The target was a tRNA adenosine deaminase from Nocardiopsaceae, or possibly one domain of it. Its binding site combined strands, loops and a helical face, with nonpolar side chains lying among polar and charged ones.

Target sequence: MTDLEPSDDDESGDFAAVAYREEELWDVYCLPEALSQDFPGLLHALRQQPSISGAIGLVSVGDDFFLIIRVYGRDDVSVFLSDVTASIDWQVAREVLDYLEINVPDDEDLDQVLPAGDLSILADLGMDEMELGALAGDLDLYPDEVLASISERLGFQQAFQRALDGMG

The starting design was a minibinder of 78 residues: MKIERAKEIAKKIEKYIRSQGIDVFVKVEEKEGELYLYVGPDEENAPPFYLYEDEDYSYLYIIFESDGEKYFFEFNLN

Folding the sequences together gives this model.
């Protein structure tokens, strides 16, 4: 009867945050943790957020990978997946690859980080494809640390930390 | 979705949130062909969300801040 309650602080690090800017001010909020595992649900939730710059989904899963999703209105979607090999273990990553129409064979030896999707997803906000690619390929950074670095570069670090702290 | 249905949904949302002991401002507005739902502690601090129906997802996620507390509600639009 209580299987709907998430693990308390033990699973730790999975999150789905939404960042948006209104009148030059950023705000960030977290979606239910379960949406970190549900790519169609993430798109639906992001489509609900009005924003001139587009609503930005910042998703961290395990210590394995992250997603960036941008939605303008209803039908304008851009997605960046930090590591295609995440699809071996994570259905949400397979859902992203299916969305992007990318096929990664299960038995292929993928021993390096291979991002997929739109590397220019944050370029209009000041982080070009070379910067994002360098962060995604930095093996010394966990996914949540990469997203935190992005939040700092784009100017919403404080709102991002407040949103994550509110999750507990 | 039509504005009459959106107003019915807004009434249910307001009633539920108030039943949890939270004073809330809820408003529906149509602008340029889009329906917006505003939910927050007052009109000045009620962030907007697009209100629409999706064949595969009938949930509405309501997030707002009041007195330093963030509130999250999930409503089924069925």
């Amino acid at each position: 009867m209580t299987d709907l309650e998430p693990s308390d602080d033990d699973e730790s690090g999975d999150f789905a945050a939404v960042a948006y800017r209104e009148e030059e001010l950023w705000d960030v909020y977290c979606l239910p943790e379960a949406l970190s595992q549900d790519f169609p649900g993430l798109l639906h939730a992001l489509r609900q957020q009005p924003s001139i710059s587009g609503a930005i989904g910042l998703v961290s899963v395990g210590d394995d990978f992250f997603l960036i999703i941008r939605v303008y209105g209803r039908d304008d979607v851009s997605v960046f997946l930090s590591d295609v090999t995440a699809s071996i273990d994570w259905q949400v990553a397979r859902e992203v690859l299916d969305y992007l129409e990318i096929n990664v064979p299960d038995d292929e030896d993928l021993d390096q980080v291979l991002p997929a999707g739109d590397l220019s997803i944050l370029a209009d906000l000041g982080m070009d494809e070379m910067e994002l690619g360098a962060l995604a390929g930095d093996l010394d950074l966990y996914p949540d640390e990469v997203l935190a670095s992005i939040s700092e570069r784009l100017g919403f670090q404080q709102a991002f930390q407040r949103a994550l702290d509110g999750m507990g | 979705m039509k504005i009459e249905r959106a107003k019915e949904i807004a009434k249910k949302i307001e009633k539920y949130i108030r039943s949890q002991g939270i004073d809330v401002f809820v408003k529906v507005e149509e602008k340029e062909g889009e329906l917006y739902l505003y939910v927050g502690p007052d009109e000045e601090n009620a962030p907007p969300f697009y209100l629409y129906e999706d064949e595969d997802y009938s949930y509405l996620y309501i997030i707002f801040e009041s007195d330093g507390e963030k509130y999250f509600f999930e409503f089924n639009l069925n």

All structures and outcomes described here were predicted by computation, and none was measured in an experiment.

The first design changed binder tyrosine 57 to alanine and leucine 60 to glutamine. Tyr57, in a loop, had hydrogen-bonded to target Asp38 and the Gly41 backbone and rested against Pro40, Gly41 and His44, while Leu60, in strand 4, had only grazed target Gln48. The pair was predicted to be very harmful. No reliable binding pose emerged, so lost loop contacts could not be distinguished from possible damage to the binder's fold.

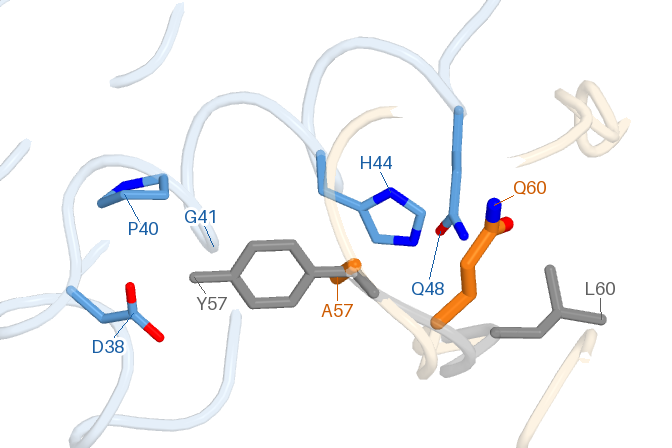
Tyrosine 57 to alanine and leucine 60 to glutamine, overlaid on the earlier pose, with old side chains gray, new ones orange, and target Asp38, Pro40, Gly41, His44 and Gln48 blue. Dashes in these pictures mark polar contacts in a single prediction; the description keeps to bonds found in a majority of the models.

Again from the starting design, binder tyrosine 57, with the same contacts, was changed to glutamate. This was predicted to destabilize the complex. Glu57 hydrogen-bonded to target His44 and formed a salt bridge with Arg47, but gave up Asp38, Pro40 and Gly41. A negative charge may have been poorly suited to the neighborhood of Asp38.

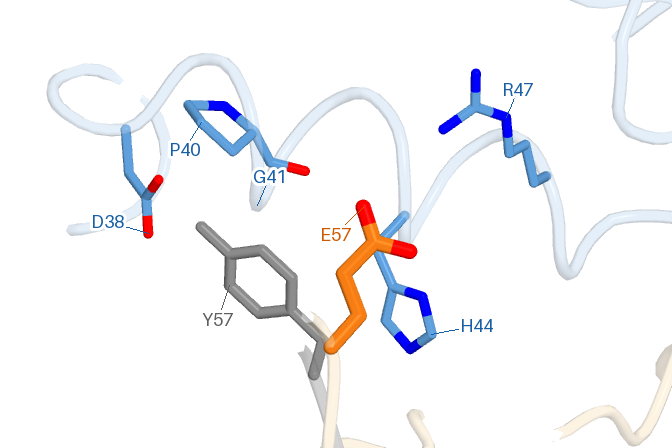
Tyrosine 57 to glutamate, beside target Asp38, Pro40, Gly41, His44 and Arg47.

The substitution of serine 66 to alanine altered a site in binder strand 4 that had no persistent target contact. It was predicted to stabilize the complex greatly, giving the best design so far. Ala66 also stayed clear of the target, but the pose shifted: binder Pro48 gained a backbone hydrogen bond to target Gln49, and binder Lys70 bonded to the backbone of target Ala163, while some loop contacts were lost. The benefit was probably indirect, perhaps through the strand's conformation.

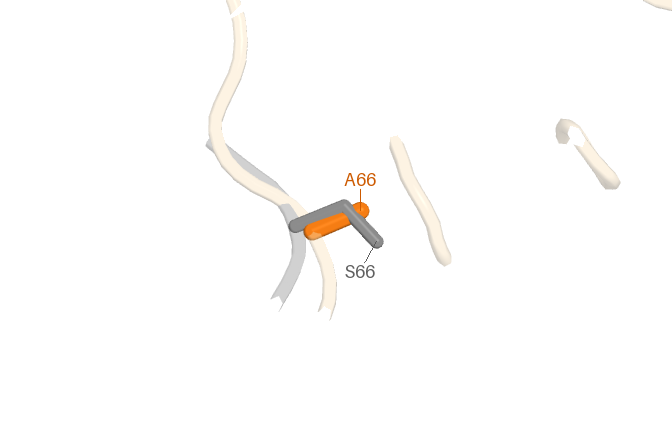
Serine 66 to alanine, with the earlier binder overlaid on the new pose.

On that background, binder phenylalanine 49 was changed to tyrosine and alanine 66 to leucine. Phe49, in strand 3, had leaned on target Gln48, whereas Ala66 had no partner. The prediction was a strongly destabilized complex. Tyr49 lay against target Gln49 in a shifted pose that lacked the backbone bond from binder Pro48, and Leu66 made no lasting contact. Either the added hydroxyl or the bulkier leucine could have displaced the sheet.

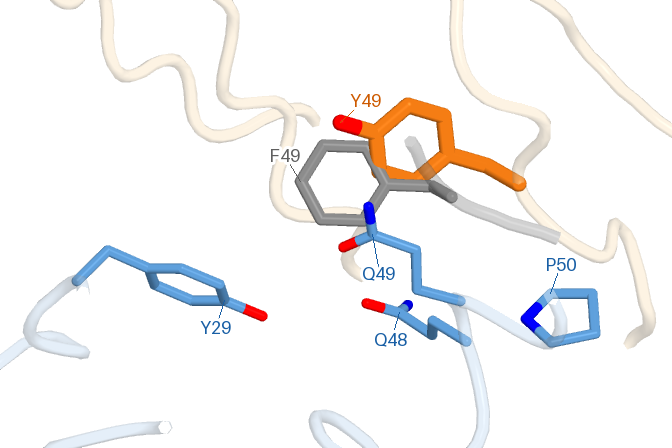
Phenylalanine 49 to tyrosine, near target Tyr29, Gln48, Gln49 and Pro50.

The next design changed binder glutamine 20 to glutamate and isoleucine 63 to histidine. Gln20, in the helix, had been off the interface, and Ile63, in strand 4, had touched target Tyr29 and Leu31. Together they were predicted to be helpful, and both were carried forward with Ala66. As the pose moved, His63 settled against target Tyr20 and Tyr29 and hydrogen-bonded to Gln49. A small polar ring plausibly suited this aromatic and polar patch, although neither substitution was tested alone.

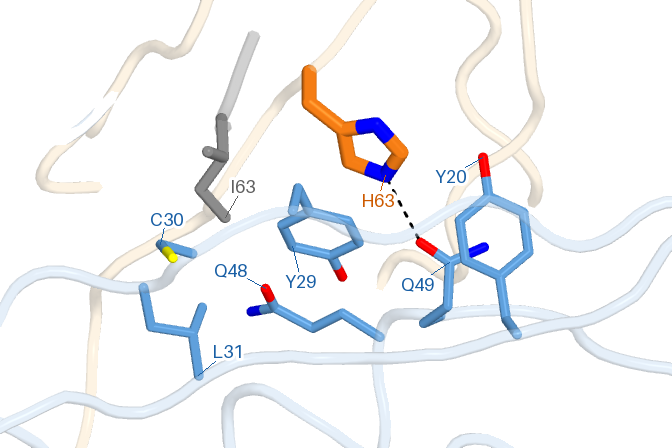
Isoleucine 63 to histidine, among target Tyr20, Tyr29, Leu31 and Gln49.

Binder tyrosine 50 to threonine was then paired with histidine 63 to tryptophan. Tyr50, in strand 3, had covered target Gln48, Gln49 and Pro50, and His63 had the contacts just described. This combination was predicted to be highly harmful. Thr50 kept the backbone hydrogen bond and packing with target Gln48 but no longer reached Gln49 or Pro50, and Trp63 touched only target Tyr29. Threonine was probably too short, tryptophan too large, or both.

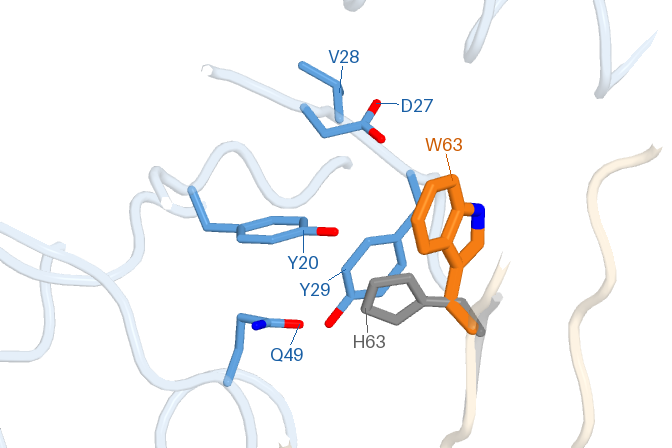
Histidine 63 to tryptophan, with target Tyr20, Asp27, Tyr29 and Gln49.

Another design changed binder histidine 63 to methionine and lysine 70 to glutamine. His63 had engaged target Tyr20, Tyr29 and Gln49. Lys70, in strand 5, had formed a salt bridge with target Asp27, bonded to the Val28 backbone and lain against the like-charged Arg162. These substitutions were predicted to destabilize the complex severely. Met63 met target Tyr29 and Leu31 without a hydrogen bond, and Gln70 kept Val28 but lost Asp27. The missing polar interactions may have outweighed any relief of charge repulsion.

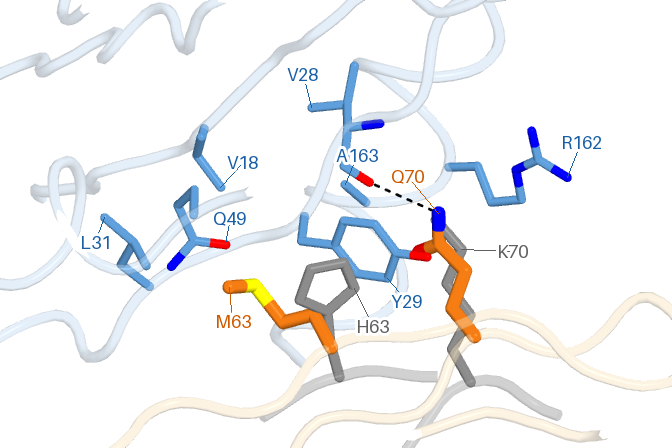
Lysine 70 to glutamine and histidine 63 to methionine, near target Val28, Tyr29, Leu31, Gln49 and Arg162.

Next, binder phenylalanine 49 was changed to leucine and tyrosine 57 to asparagine. Phe49 by now only brushed target Gln48 through Pro50, while Tyr57 contacted target Asp38, Pro40, Gly41 and His44. Predicted to stabilize the complex, this became the best design so far. Leu49 packed against target Gln49, and Asn57 hydrogen-bonded to target His44. Binder Pro48 also regained its backbone bond to target Gln49 and reached Glu22. Strand 3 may have seated better, though the credit could not be divided between the substitutions.

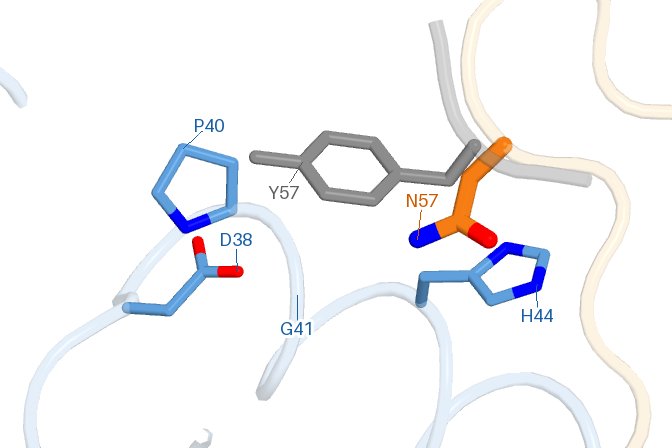
Tyrosine 57 to asparagine, beside target Asp38, Pro40, Gly41 and His44.

Two binder loop substitutions followed, tyrosine 52 to aspartate and asparagine 57 to tyrosine. Tyr52 had rested on target Arg47 and Arg74, and Asn57 on target His44. The pair was predicted to be harmless but offered no gain and was not kept. Asp52 formed a salt bridge with target Arg74, and Tyr57 recovered its original contacts, suggesting that the loop had comparable ways to engage this surface.

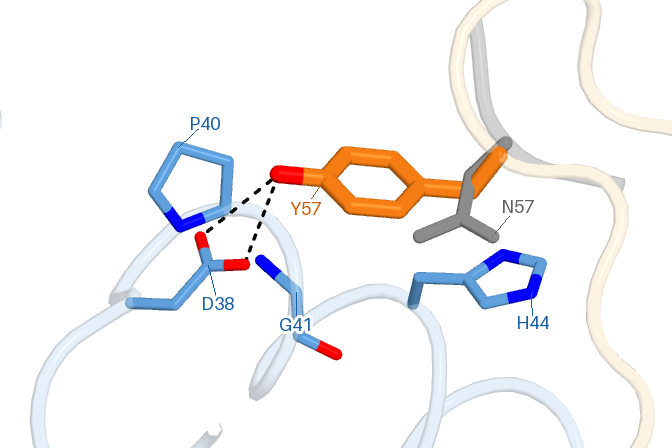
Asparagine 57 to tyrosine, with target Asp38, Pro40, Gly41 and His44.

Binder aspartate 54 to histidine was combined with lysine 70 to leucine. Asp54, in the loop, had hydrogen-bonded to target His44, and Lys70 had contacted target Asp27, Val28 and Arg162. Predicted stability was essentially unchanged, and neither substitution was retained. His54 still touched target His44, while Leu70 touched only target Arg162. New hydrogen bonds from binder His63 to target Tyr20 and Asp27, replacing its bond to Gln49, may have offset the lost salt bridge.

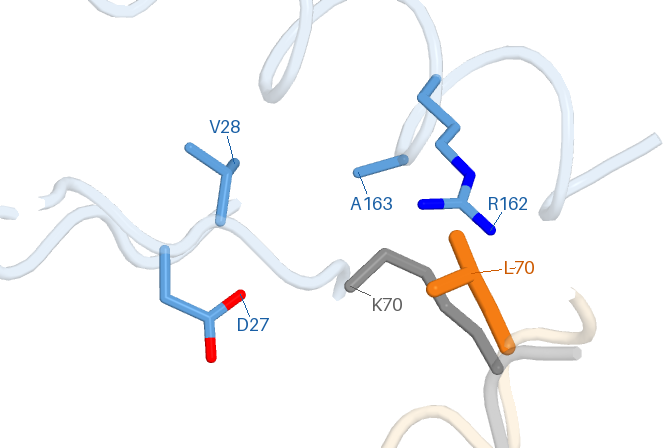
Lysine 70 to leucine, near target Asp27, Val28, Arg162 and Ala163.

The following design changed binder tyrosine 50 to asparagine and tyrosine 61 to valine. Tyr50 had spanned target Gln48 through Pro50, and Tyr61, in strand 4, had covered target Leu31, Pro32, Leu35 and Ala45. A large destabilization was predicted. Asn50 gained a hydrogen bond to target Arg74 but lost Gln49 and Pro50, and Val61 reached only target Leu31 and Pro32. The smaller side chains probably left nonpolar surface uncovered.

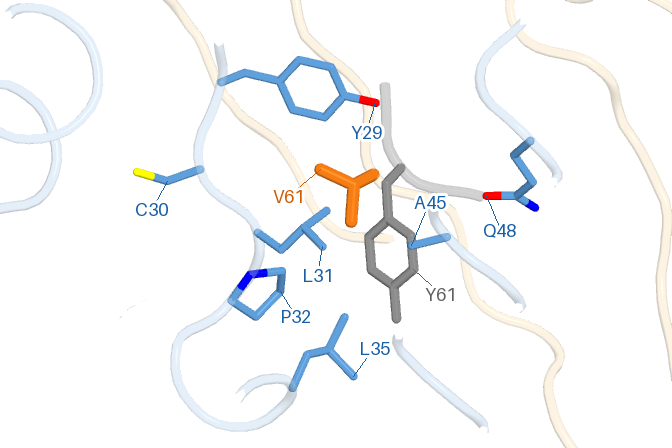
Tyrosine 61 to valine, facing target Leu31, Pro32, Leu35, Ala45 and Gln48.

Binder asparagine 57 to tyrosine then recurred, alongside histidine 63 to valine. Asn57 had bonded to target His44, and His63 had met target Tyr20, Tyr29 and Gln49. The change was predicted to be very harmful. Tyr57 regained its earlier partners, but Val63 kept only target Tyr29, and binder Pro48 lost its hold on target Glu22 and Gln49. Because tyrosine had been tolerated at position 57 before, losing the histidine was the likelier cause.

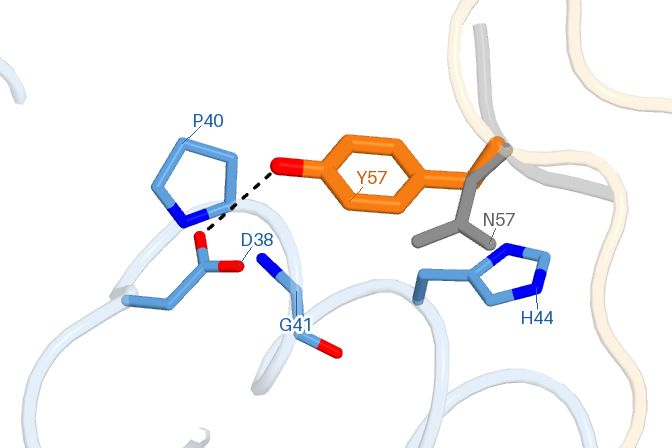
Asparagine 57 to tyrosine, next to target Asp38, Pro40, Gly41 and His44.

In binder strand 4, tyrosine 59 was changed to isoleucine and histidine 63 to alanine. Tyr59 had bonded through its backbone to target His44 and Gln48, while His63 had engaged target Tyr20, Tyr29 and Gln49. The complex was predicted to be greatly destabilized. Ile59 preserved the backbone bonds, whereas Ala63 retained only target Tyr29. This again implicated the loss of histidine, without excluding an effect of isoleucine on the fold.

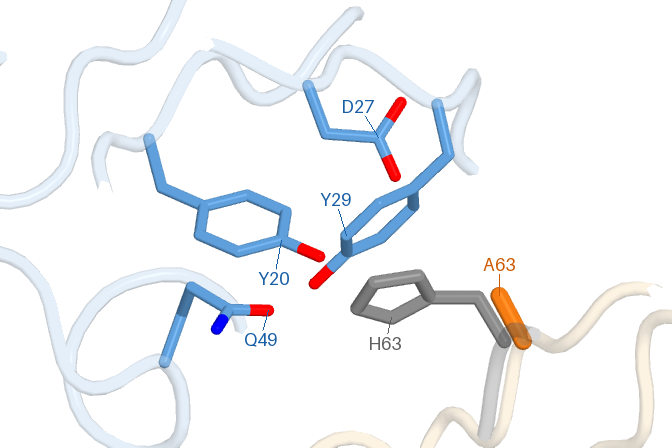
Histidine 63 to alanine, with target Tyr20, Asp27, Tyr29 and Gln49.

Glutamate 69 to valine replaced a residue in binder strand 5 that had scarcely reached target Arg162. The substitution was predicted to be neutral and was not kept. Val69 made no sustained contact, consistent with a position that contributed little to the interface.

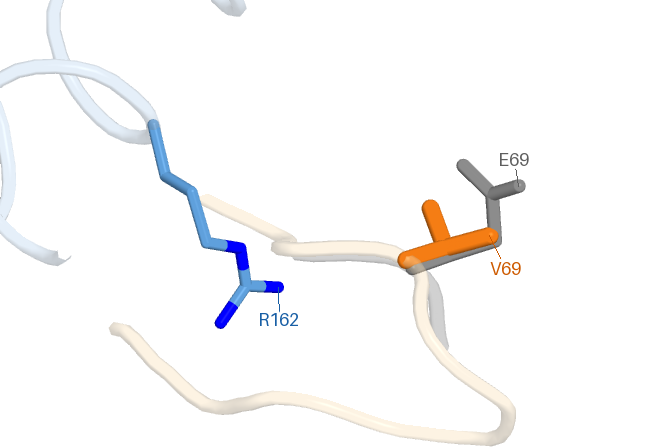
Glutamate 69 to valine, near target Arg162.

In binder strand 3, proline 48 was changed to isoleucine and leucine 49 to valine. Pro48 had packed against target Glu22 and Pro50 and bonded through its backbone to Gln49, which binder Leu49 also touched. The pair was predicted to be severely harmful, and the binder could not be placed reliably. With no contacts to inspect, distortion of the strand by adjacent beta-branched residues remained only a possibility.

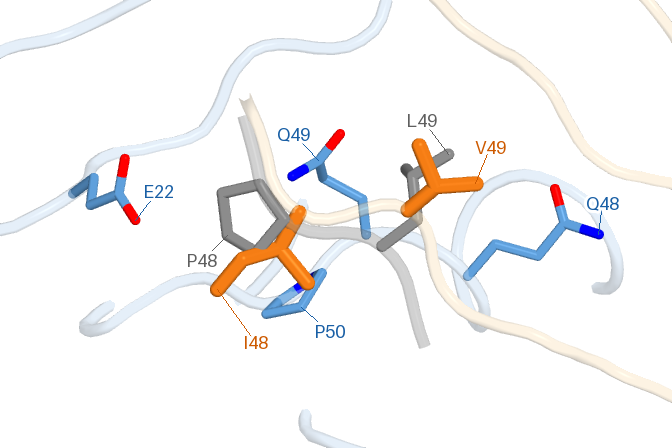
Proline 48 to isoleucine and leucine 49 to valine, overlaid on the earlier pose beside target Glu22, Gln48, Gln49 and Pro50.

Binder aspartate 54, which had packed against and hydrogen-bonded to target His44, was changed to asparagine. This was predicted to be harmless, with no advantage, and was not adopted. Asn54 made the same contacts, so the negative charge appeared dispensable.

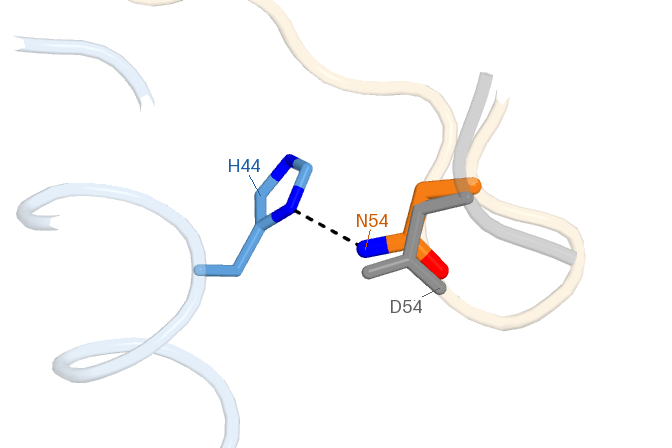
Aspartate 54 to asparagine, beside target His44.

The best design overall carried glutamine 20 to glutamate, phenylalanine 49 to leucine, tyrosine 57 to asparagine, isoleucine 63 to histidine and serine 66 to alanine. Its interface was modelled with confidence, and its complex was predicted to be far more stable than the starting one.

Final sequence: MKIERAKEIAKKIEKYIRSEGIDVFVKVEEKEGELYLYVGPDEENAPPLYLYEDEDNSYLYIHFEADGEKYFFEFNLN

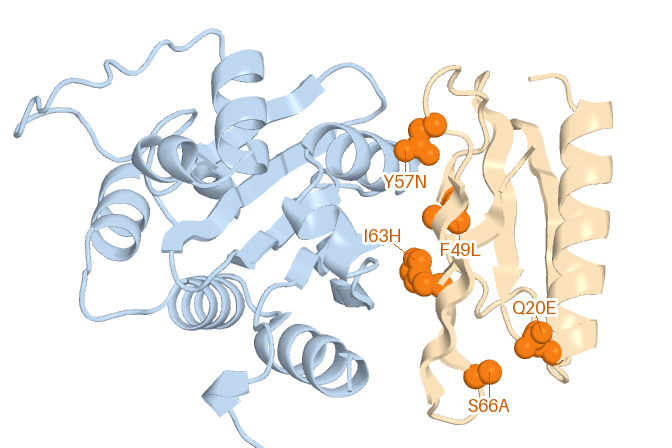
The final complex, with the target pale blue, the binder pale orange and side chains that differ from the start shown as orange spheres.

For this target, the predictions favored an interface carried by binder strands 3 and 4, with backbone hydrogen bonds to target His44, Gln48 and Gln49. They favored large aromatic side chains at binder position 50, over target Gln48 through Pro50, and at position 61, over the nonpolar patch around target Pro32. Histidine suited binder position 63, where it combined packing against target tyrosines with hydrogen bonding. Binder Pro48 and Leu49 accompanied a well-seated strand, and alanine was preferred at position 66 despite making no steady contact.

The edges were more permissive: binder positions 52, 54, 69 and 70 each tolerated a replacement, and position 57 accepted asparagine or tyrosine. The predictions argued against glutamate at 57 and, on the evidence of paired substitutions only, against shrinking binder Tyr50 or Tyr61, replacing Pro48 or His63, or adding bulk at 66.